Biochemist: A single phenylalanine stands out in this patch of the target, because most of its neighbors are small or polar. The target is a Rieske domain-containing protein from Flavobacteriia, and the binder is a nanobody. Residues are numbered in order along each chain.

Target sequence: MRKAFIISVLFIALSCASDDDARNNPFLVNLAFQVELNTNLPQYGALNFPGNFVVVNSGGLRGFVIYHPGNSQYFAYELSDPNHSPNECSKMTVSGITASCPCTDDNNEYSIFNGQPTQGGGQYGLKAYRVERSGNIIRVFN

Starting binder, our first template: QVQLQESGGGLVQPGGSLRLSCAASGTTFPIKDMGWYRQAPGKERELVASINRRGRTFYAESVEGRFTISRDNVKNTLYLQMNSLKPEDTAMYYCRDFDRQSWGQGTQVTVSS

Predicted complex (target, then binder):
């Protein structure tokens, strides 16, 4: 039976975590969400094979990229540029292993392997989301 | 359509060295985000090393300090220098073009006394 976890719950949680620079980004709010990716479906089947990513346009602030490098690992990152107040151009695009901000007034680029800046002067890495796999279902959440 | 051809594999003793090459052809381009994977029998392909379009590298923990990824954008060729080889490095090695989602055919590396 499918659980319907369509919960957009906005929790205003005061962050007290010691390791929270990635969580307390001044440009991006923390939004709780959960998305289930059924890897039996064509749009998510690529995640069963190493070296592939999928862009998911729901969940998080403006969707996320999820990458399977191999060895049952998954990394998921928010597509809002972490060094940019959100605007019409600041949803990133992914090519290869690079996420790029399309805004013409910056040249921000990031690795989807570890979320770190690879070009541009921004100080924040990509906002990471948690990923857990159980059978054919990959859960991405914050 | 890009074609990737690996070469440089072979049989080597533990502690030895090999240099793998991956020649890219079939389109006009510099190669951009590239990587090396390997697959031992019965295992999933695993990332060994990658190099992004800016030259930033990433290495799997098991090979860091022993392997070096590099590329020559004039020749459209990706390299993997493998030093201090161990029997655990025995695998088929594959070139990966991440932008074009392409694999090479692979080159076998066997480390055996």
């Amino acid at each position: 039976m499918r659980k319907a976890f369509i919960i957009s719950v906005l929790f205003i949680a005061l962050s007290c975590a010691s390791d929270d620079d990635a969580r307390n980004n001044p440009f991006l709010v923390n939004l709780a969400f959960q998305v289930e990716l059924n890897t039996n479906l064509p749009q998510y089947g690529a995640l069963n094979f190493p070296g592939n990513f999928v862009v998911v346009n729901s969940g998080g602030l403006r969707g996320f990229v999820i990458y399977h490098p191999g060895n049952s690992q998954y990394f998921a990152y928010e597509l809002s540029d972490p060094n940019h107040s959100p605007n019409e151009c600041s949803k990133m695009t992914v090519s290869g292993i690079t996420a790029s901000c399309p805004c013409t007034d910056d040249n921000n680029e990031y690795s989807i392997f570890n979320g770190q800046p690879t070009q541009g002067g921004g100080q924040y890495g990509l906002k990471a989301y948690r990923v857990e796999r159980s059978g054919n279902i990959i859960r991405v959440f914050n | 359509q890009v074609q990737l051809q690996e070469s440089g594999g072979g049989l080597v003793q533990p502690g030895g060295s090999l240099r793998l090459s991956c020649a890219a052809s079939g389109t006009t381009f510099p190669i951009k985000d590239m990587g090396w994977y390997r697959q031992a029998p019965g295992k999933e392909r695993e990332l060994v090393a990658s190099i992004n379009r800016r030259g930033r590298t990433f290495y799997a923990e098991s090979v860091e300090g022993r392997f070096t990824i590099s590329r020559d954008n004039v020749k459209n060729t990706l390299y993997l220098q493998m030093n201090s080889l161990k029997p655990e490095d025995t695998a088929m090695y594959y070139c990966r073009d991440f932008d074009r989602q392409s694999w090479g055919q692979g080159t076998q590396v066997t480390v055996s006394s």

Where does that phenylalanine sit, and what surrounds it?

Structural biologist: It is the target's Phe113, in a loop. In the starting model, the binder's Leu47, Ser50, Phe58 and Phe98 all pack on it. Nearby, the binder's Arg54 forms a salt bridge with the target's Glu109, and Asp33 and Arg96 reach polar groups on either side. All of this, including every effect on binding we discuss, comes from structure prediction and not from laboratory measurement, so whether any of these designs really binds is unknown.

Biochemist: Let's start in CDR1. Could you give me your best estimate of whether serine in place of Asp33 strengthens, weakens or preserves binding to the target?

Structural biologist: Weakens, by this estimate, and by a wide margin. In the template, Asp33 packs on the target's Gly96 and Ile97, and its side chain hydrogen-bonds to the backbone of Ile97 and Thr98 and to the Thr98 side chain. With Ser33 the model finds no placement it trusts, so the new contacts can't be read. A likely reason is that serine is shorter and lacks aspartate's negative charge. The template stays as it was.

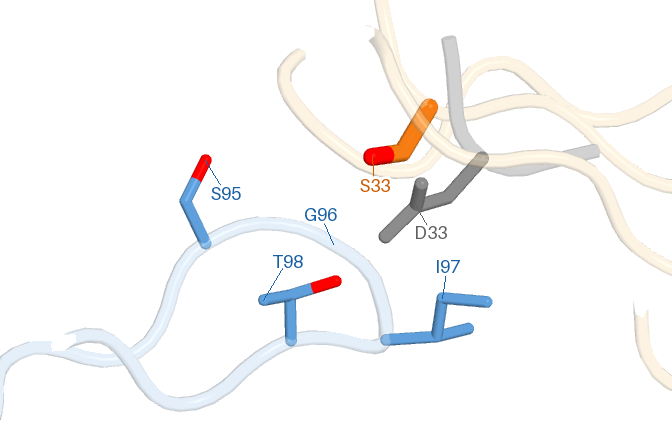
Serine in place of the binder's Asp33, with the old side chain in gray, the new one in orange and the target's Ser95, Gly96, Ile97 and Thr98 in blue. The close-ups each come from a single predicted structure, whose polar contacts are dashed; only those that persist from model to model count as bonds in the text.

Biochemist: Now CDR2. Choose one label for phenylalanine in place of Arg54: beneficial, detrimental, or neutral.

Structural biologist: Detrimental, and severely so in the prediction. Arg54 forms the salt bridge with the target's Glu109 and also packs on Gln119. The Phe54 mutant gives no reliable pose, so we can't say what the ring would touch. Phenylalanine has no charge to offer Glu109, which probably accounts for at least part of the loss. The template is unchanged.

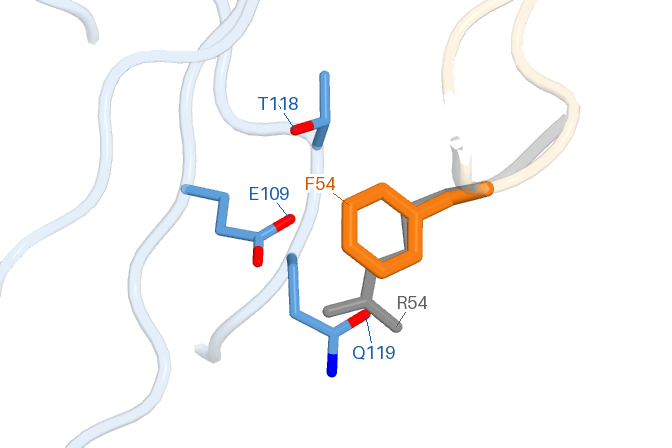
Phenylalanine in place of the binder's Arg54, laid onto the earlier design's pose, with the target's Glu109, Thr118 and Gln119.

Biochemist: What happens to affinity for the target when alanine in place of Phe58, also in CDR2, is introduced into the binder?

Structural biologist: Predicted affinity falls. Phe58 packs on the target's Phe113, while Ala58 only grazes Phe113 and Asn114. Other contacts shift too: Ser50 no longer packs on Phe113, and Asp33 and Arg53 lose hydrogen bonds to the target's backbone. New backbone hydrogen bonds from Arg45 to Asn71 and from Leu47 to Pro69 don't make up for it. Alanine is probably too small to cover Phe113. We keep the template.

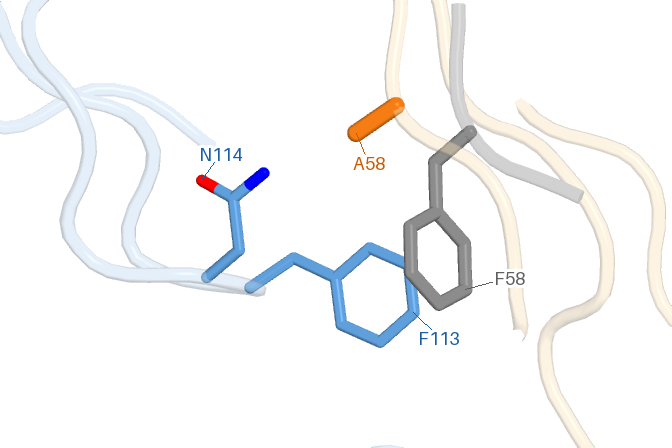
Alanine in place of the binder's Phe58, with the target's Phe113 and Asn114.

Biochemist: Two positions earlier is Arg56. Could you give me your best estimate of whether tyrosine in place of Arg56 strengthens, weakens or preserves binding to the target?

Structural biologist: Strengthens, by this estimate. Arg56 has only a glancing contact with the target's Thr118. Tyr56 packs properly on Thr118 and hydrogen-bonds to Asn114. Tyrosine pairs an aromatic ring with a polar hydroxyl, which plausibly suits a surface of small polar residues. This mutant becomes the template, so Tyr56 is carried forward.

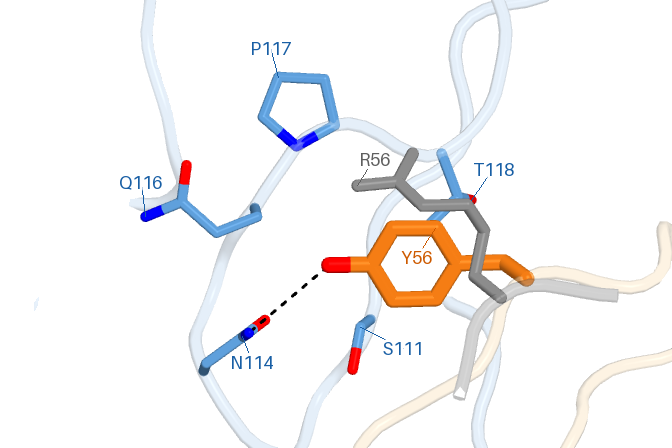
Tyrosine in place of the binder's Arg56, with the target's Ser111, Asn114, Gln116, Pro117 and Thr118.

Biochemist: With Tyr56 in the template, back to its neighbor. Choose one label for glycine in place of Arg54: beneficial, detrimental, or neutral.

Structural biologist: Detrimental, the model predicts. Arg54 still holds its salt bridge with the target's Glu109, and Gly54 has no lasting contact with the target at all. Tyr56 gains packing on Ser111, but that isn't enough to offset the loss. Glycine has no side chain to reach Glu109, so the acid is probably left without its partner. The template keeps Arg54.

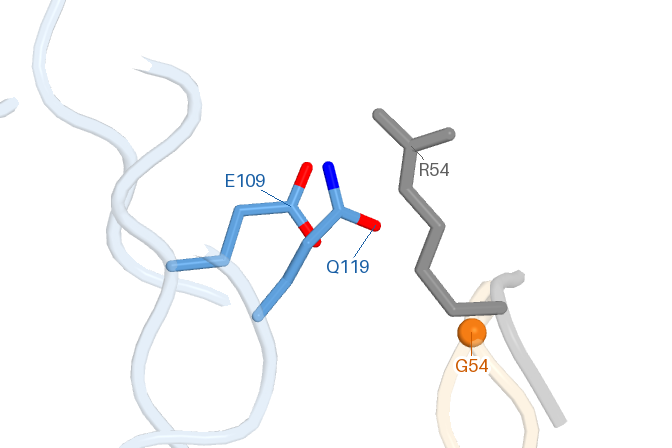
Glycine in place of the binder's Arg54, with the target's Glu109 and Gln119.

Biochemist: What happens to affinity for the target when arginine in place of Asp33 is introduced into the binder?

Structural biologist: Affinity falls steeply in the prediction. Asp33 sits against Gly96 and Ile97, hydrogen-bonding to the backbone of Ile97 and to Thr98. For Arg33 the model commits to no pose, so its contacts remain unknown. The edit swaps a short negative side chain for a long positive one, and this spot probably tolerates neither change. The template is unaltered.

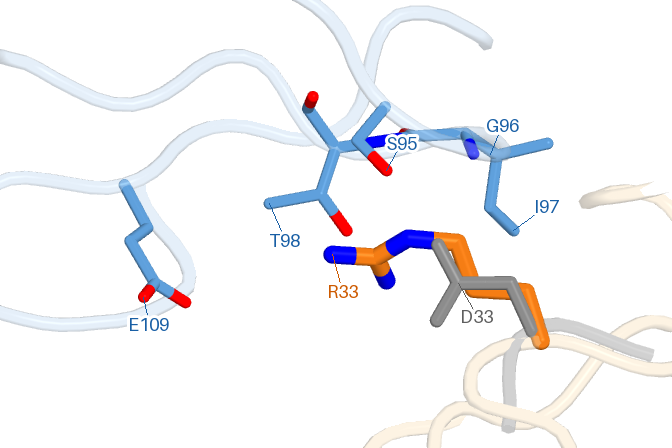
Arginine in place of the binder's Asp33, laid onto the earlier design's pose, with the target's Ser95, Gly96, Ile97, Thr98 and Glu109.

Biochemist: Could you give me your best estimate of whether tryptophan in place of Phe58 strengthens, weakens or preserves binding to the target?

Structural biologist: Weakens, by this estimate. Phe58 packs on the target's Phe113 and Asn114. Trp58 loses Phe113 and keeps only a faint touch on Asn114, while Arg45 stops packing on Pro50. The larger side chain probably doesn't fit in the space phenylalanine uses. Phe58 stays in the template.

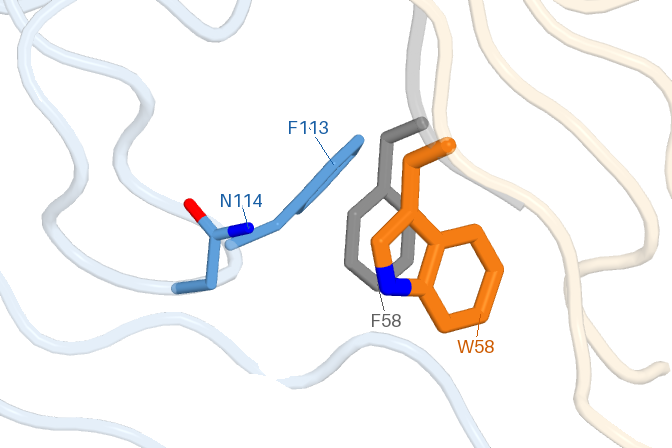
Tryptophan in place of the binder's Phe58, with the target's Phe113 and Asn114.

Biochemist: Ser50 is the small CDR2 residue beside Phe113. Choose one label for threonine in place of Ser50: beneficial, detrimental, or neutral.

Structural biologist: Neutral, as predicted. Ser50 packs on the target's Phe113, and Thr50 does the same while also reaching Ile97. Against that, Arg53 loses a hydrogen bond to Ser95. Threonine adds just one methyl group to serine, so a small effect is plausible. The template keeps Ser50.

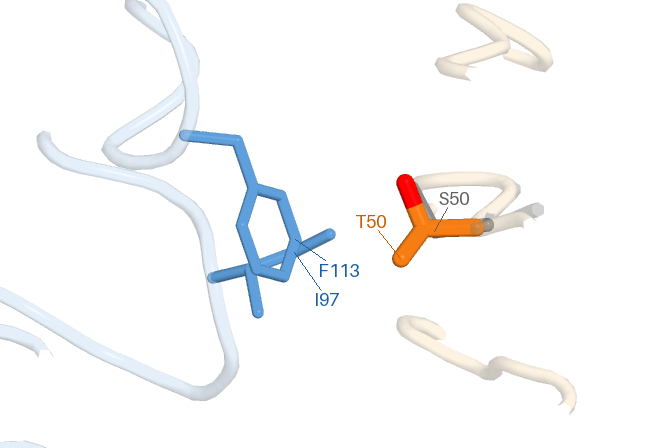
Threonine in place of the binder's Ser50, with the target's Ile97 and Phe113.

Biochemist: On to CDR3. What happens to affinity for the target when leucine in place of Phe98 is introduced into the binder?

Structural biologist: Predicted affinity falls, and by a lot. Phe98 packs on the target's Gly96, Ile97 and Phe113, which links two parts of the site. The Leu98 mutant yields no dependable pose, so its contacts can't be compared. Leucine is greasy too, so the likely loss is the broad, flat aromatic ring. The template stands.

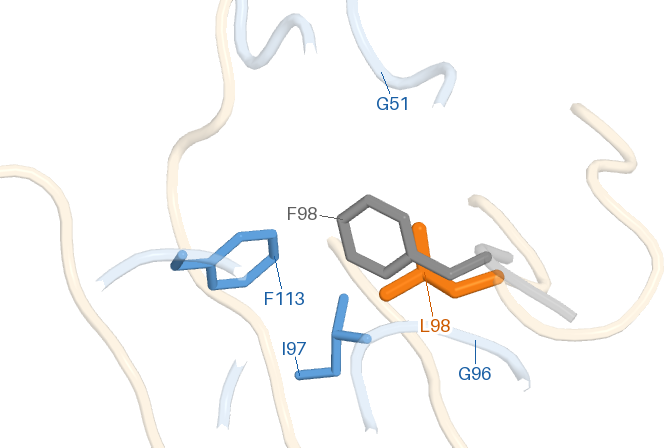
Leucine in place of the binder's Phe98, with the target's Gly51, Gly96, Ile97 and Phe113.

Biochemist: Could you give me your best estimate of whether isoleucine in place of Phe58 strengthens, weakens or preserves binding to the target?

Structural biologist: Strengthens, by this estimate. Ile58 keeps the packing on the target's Phe113 but gives up Asn114. Tyr56 gains packing on Ser111, and Arg53 loses a hydrogen bond to the Ser95 side chain. Those gains and losses look roughly even, so the contacts don't really explain the improvement. At most, a mid-sized greasy side chain appears to suit Phe113. This mutant becomes the template, which now carries Tyr56 and Ile58.

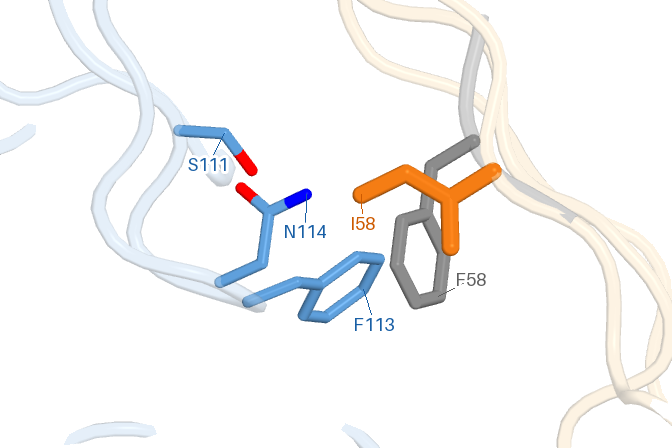
Isoleucine in place of the binder's Phe58, with the target's Ser111, Phe113 and Asn114.

Biochemist: Both chains have an Asn52, and I mean the binder's, in CDR2. Choose one label for threonine in place of Asn52: beneficial, detrimental, or neutral.

Structural biologist: Neutral, by prediction. The binder's Asn52 packs on the target's Ile97 and hydrogen-bonds to Thr118. Thr52 keeps the packing and drops the hydrogen bond, while Asp99 gains packing on Gly96. That hydrogen bond probably contributes little. The template keeps Asn52.

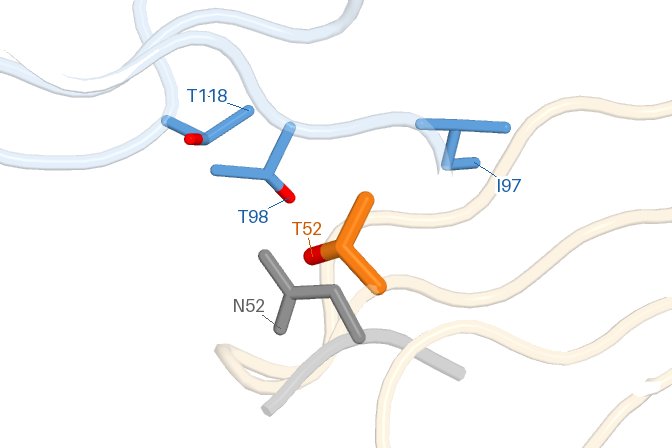
Threonine in place of the binder's Asn52, with the target's Ile97, Thr98 and Thr118.

Biochemist: What happens to affinity for the target when asparagine in place of Arg96, in CDR3, is introduced into the binder?

Structural biologist: Affinity falls sharply in the prediction. The Arg96 side chain hydrogen-bonds to the backbone of the target's Gly51 and to the target's Asn52. Asn96 holds on to neither. Packing also disappears at Ser50, the binder's Asn52 and Tyr56, while Tyr37 and Leu47 pick up contacts with Gly51 and Pro69. Asparagine is polar but much shorter, so it probably can't reach. Arg96 remains in the template.

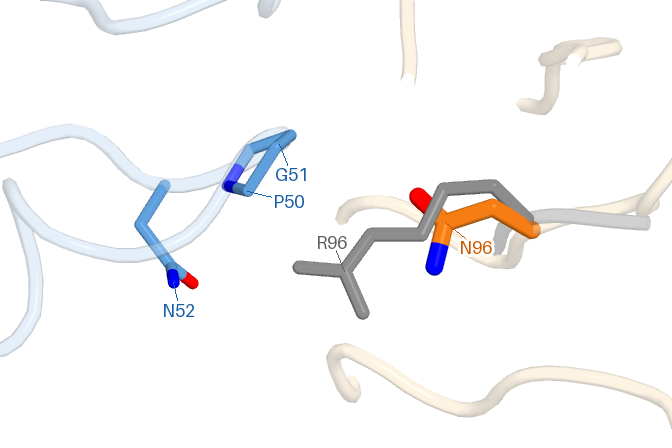
Asparagine in place of the binder's Arg96, with the target's Pro50, Gly51 and Asn52.

Biochemist: Could you give me your best estimate of whether arginine in place of Gln101, further along CDR3, strengthens, weakens or preserves binding to the target?

Structural biologist: Preserves it, by this estimate. Gln101 just brushes the target's Asn52, whereas the Arg101 side chain hydrogen-bonds to the backbone of Phe53. The contacts alone would suggest a gain, and they don't show why none is predicted. The template keeps Gln101.

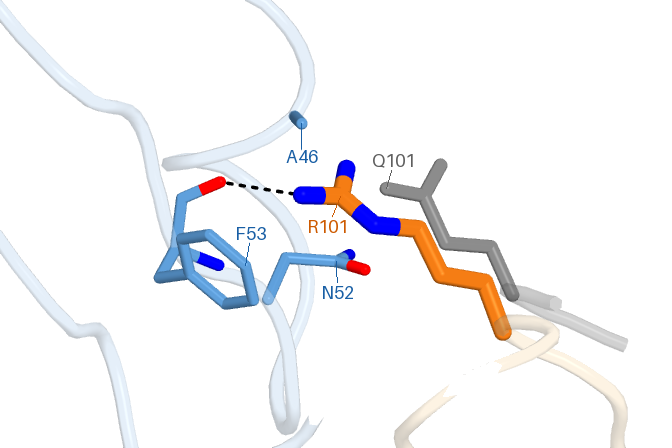
Arginine in place of the binder's Gln101, with the target's Ala46, Asn52 and Phe53.

Biochemist: Choose one label for isoleucine in place of Asp33: beneficial, detrimental, or neutral.

Structural biologist: Detrimental, with a large predicted loss. Asp33 combines packing on Gly96 and Ile97 with hydrogen bonds to Thr98 and to the backbone of Ile97 and Thr98. The Ile33 mutant has no pose worth reading. Isoleucine could pack on a greasy neighbor, but its side chain can't hydrogen-bond, which probably matters more here. Asp33 stays.

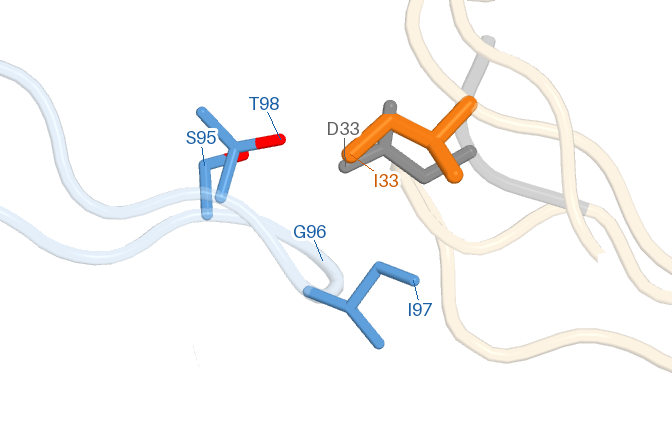
Isoleucine in place of the binder's Asp33, with the target's Ser95, Gly96, Ile97 and Thr98.

Biochemist: What happens to affinity for the target when valine in place of Phe98 is introduced into the binder?

Structural biologist: Predicted affinity falls heavily. Val98 still packs on the target's Gly96 and Ile97 but loses Phe113. Ser50 also comes away from Phe113, Tyr56 from Ser111, and Asp33 loses its hydrogen bond to the backbone of Thr98. Small gains at Tyr37, Glu46 and Leu47 don't compensate. Valine is probably too small to span from Ile97 to Phe113. The template keeps Phe98.

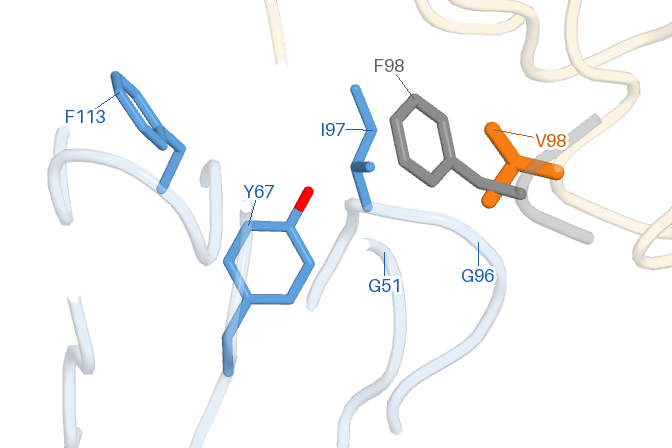
Valine in place of the binder's Phe98, with the target's Gly51, Tyr67, Gly96, Ile97 and Phe113.

Biochemist: Could you give me your best estimate of whether valine in place of Arg53, in CDR2, strengthens, weakens or preserves binding to the target?

Structural biologist: Weakens, by this estimate. The Arg53 side chain hydrogen-bonds to the backbone of the target's Ser95, and Val53 has no stable contact with the target. Asp33 also loses its hydrogen bond to the Thr98 backbone, and Tyr56 its packing on Ser111. Valine's side chain can't hydrogen-bond, which likely explains part of the drop. Arg53 stays.

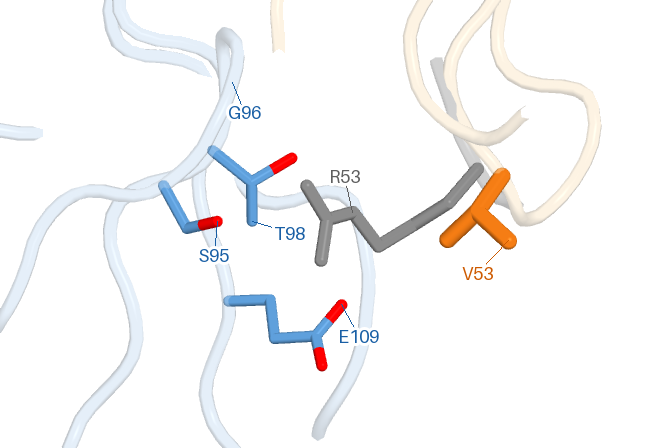
Valine in place of the binder's Arg53, with the target's Ser95, Gly96, Thr98 and Glu109.

Biochemist: Choose one label for proline in place of Ile58: beneficial, detrimental, or neutral.

Structural biologist: Detrimental, and strongly so in the prediction. Pro58 still packs on the target's Phe113, just as Ile58 does, but Phe98 lets go of it. That change looks modest beside the size of the predicted loss, so the contacts explain only part of it. Proline's ring restricts the backbone, which may disturb the loop. The template keeps Ile58.

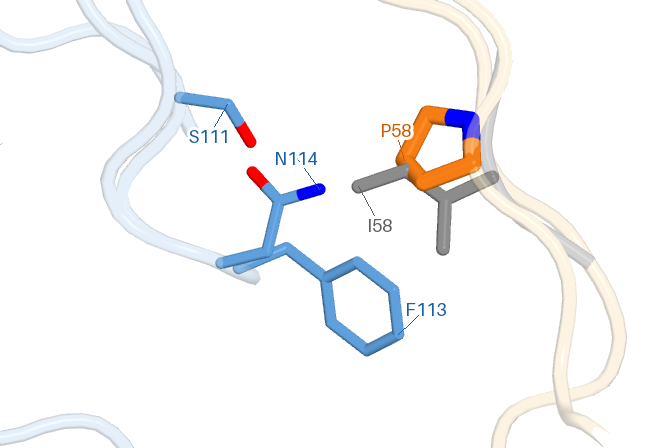
Proline in place of the binder's Ile58, with the target's Ser111, Phe113 and Asn114.

Biochemist: What happens to affinity for the target when serine in place of Arg96 is introduced into the binder?

Structural biologist: Affinity falls a long way, according to the model. Ser96 makes no steady contact, so the hydrogen bonds to the target's Asn52 and to the backbone of Gly51 are gone. Tyr56 also loses its packing on Ser111. Serine is polar but far too short to stand in for arginine, which is the likely reason. The template is unchanged.

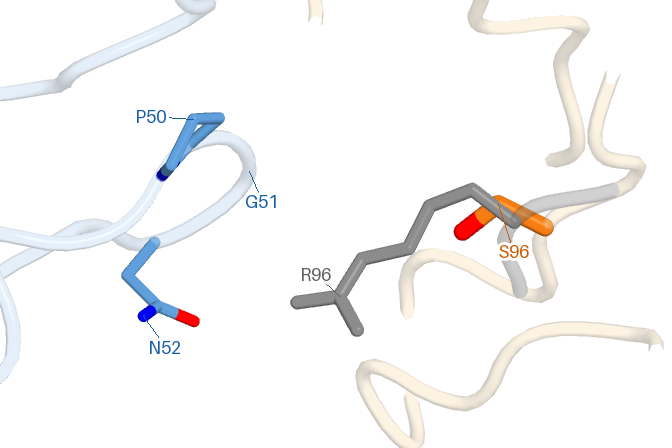
Serine in place of the binder's Arg96, with the target's Pro50, Gly51 and Asn52.

Biochemist: Which design comes out best overall, then?

Structural biologist: The template carrying tyrosine in place of Arg56 and isoleucine in place of Phe58. It is predicted to bind far better than the starting design, and its modelled interface is a confident one.

Final binder: QVQLQESGGGLVQPGGSLRLSCAASGTTFPIKDMGWYRQAPGKERELVASINRRGYTIYAESVEGRFTISRDNVKNTLYLQMNSLKPEDTAMYYCRDFDRQSWGQGTQVTVSS

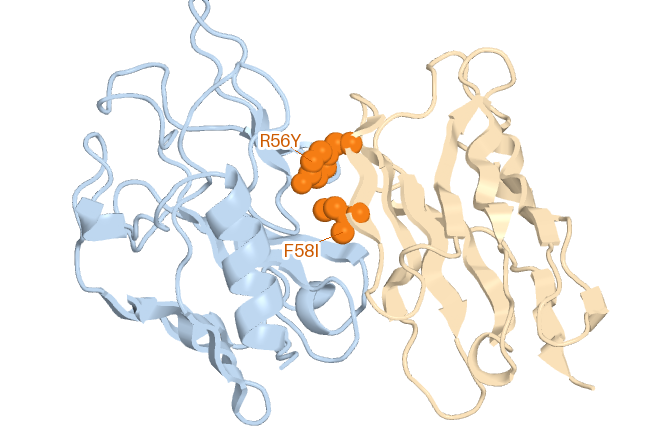
The whole final complex, with the target in pale blue, the binder in pale orange and the side chains that differ from the start as orange spheres.

Biochemist: So what does this target want from a binder?

Structural biologist: The predictions favor an acid at position 33, where serine, arginine and isoleucine all cost a great deal. They favor arginine at 96, long enough to reach the target's Gly51 and Asn52, where asparagine and serine both fail. Position 98 wants phenylalanine, since leucine and valine are both much worse. Arginine at 54 answers Glu109, and neither phenylalanine nor glycine replaces it. Arginine at 53 also helps, though only valine was tried there.

Around Phe113, position 58 favors isoleucine over phenylalanine. Alanine and tryptophan were each worse than phenylalanine, and proline was far worse than isoleucine, so avoid side chains that are very small, very bulky or rigid. At 56, tyrosine does better than arginine by meeting Asn114 and Thr118. Positions 50, 52 and 101 look more forgiving, at least for the single edit tried at each. The broader lesson is to protect the charged and aromatic anchors first, then look for gains at the edge, where a side chain is barely used.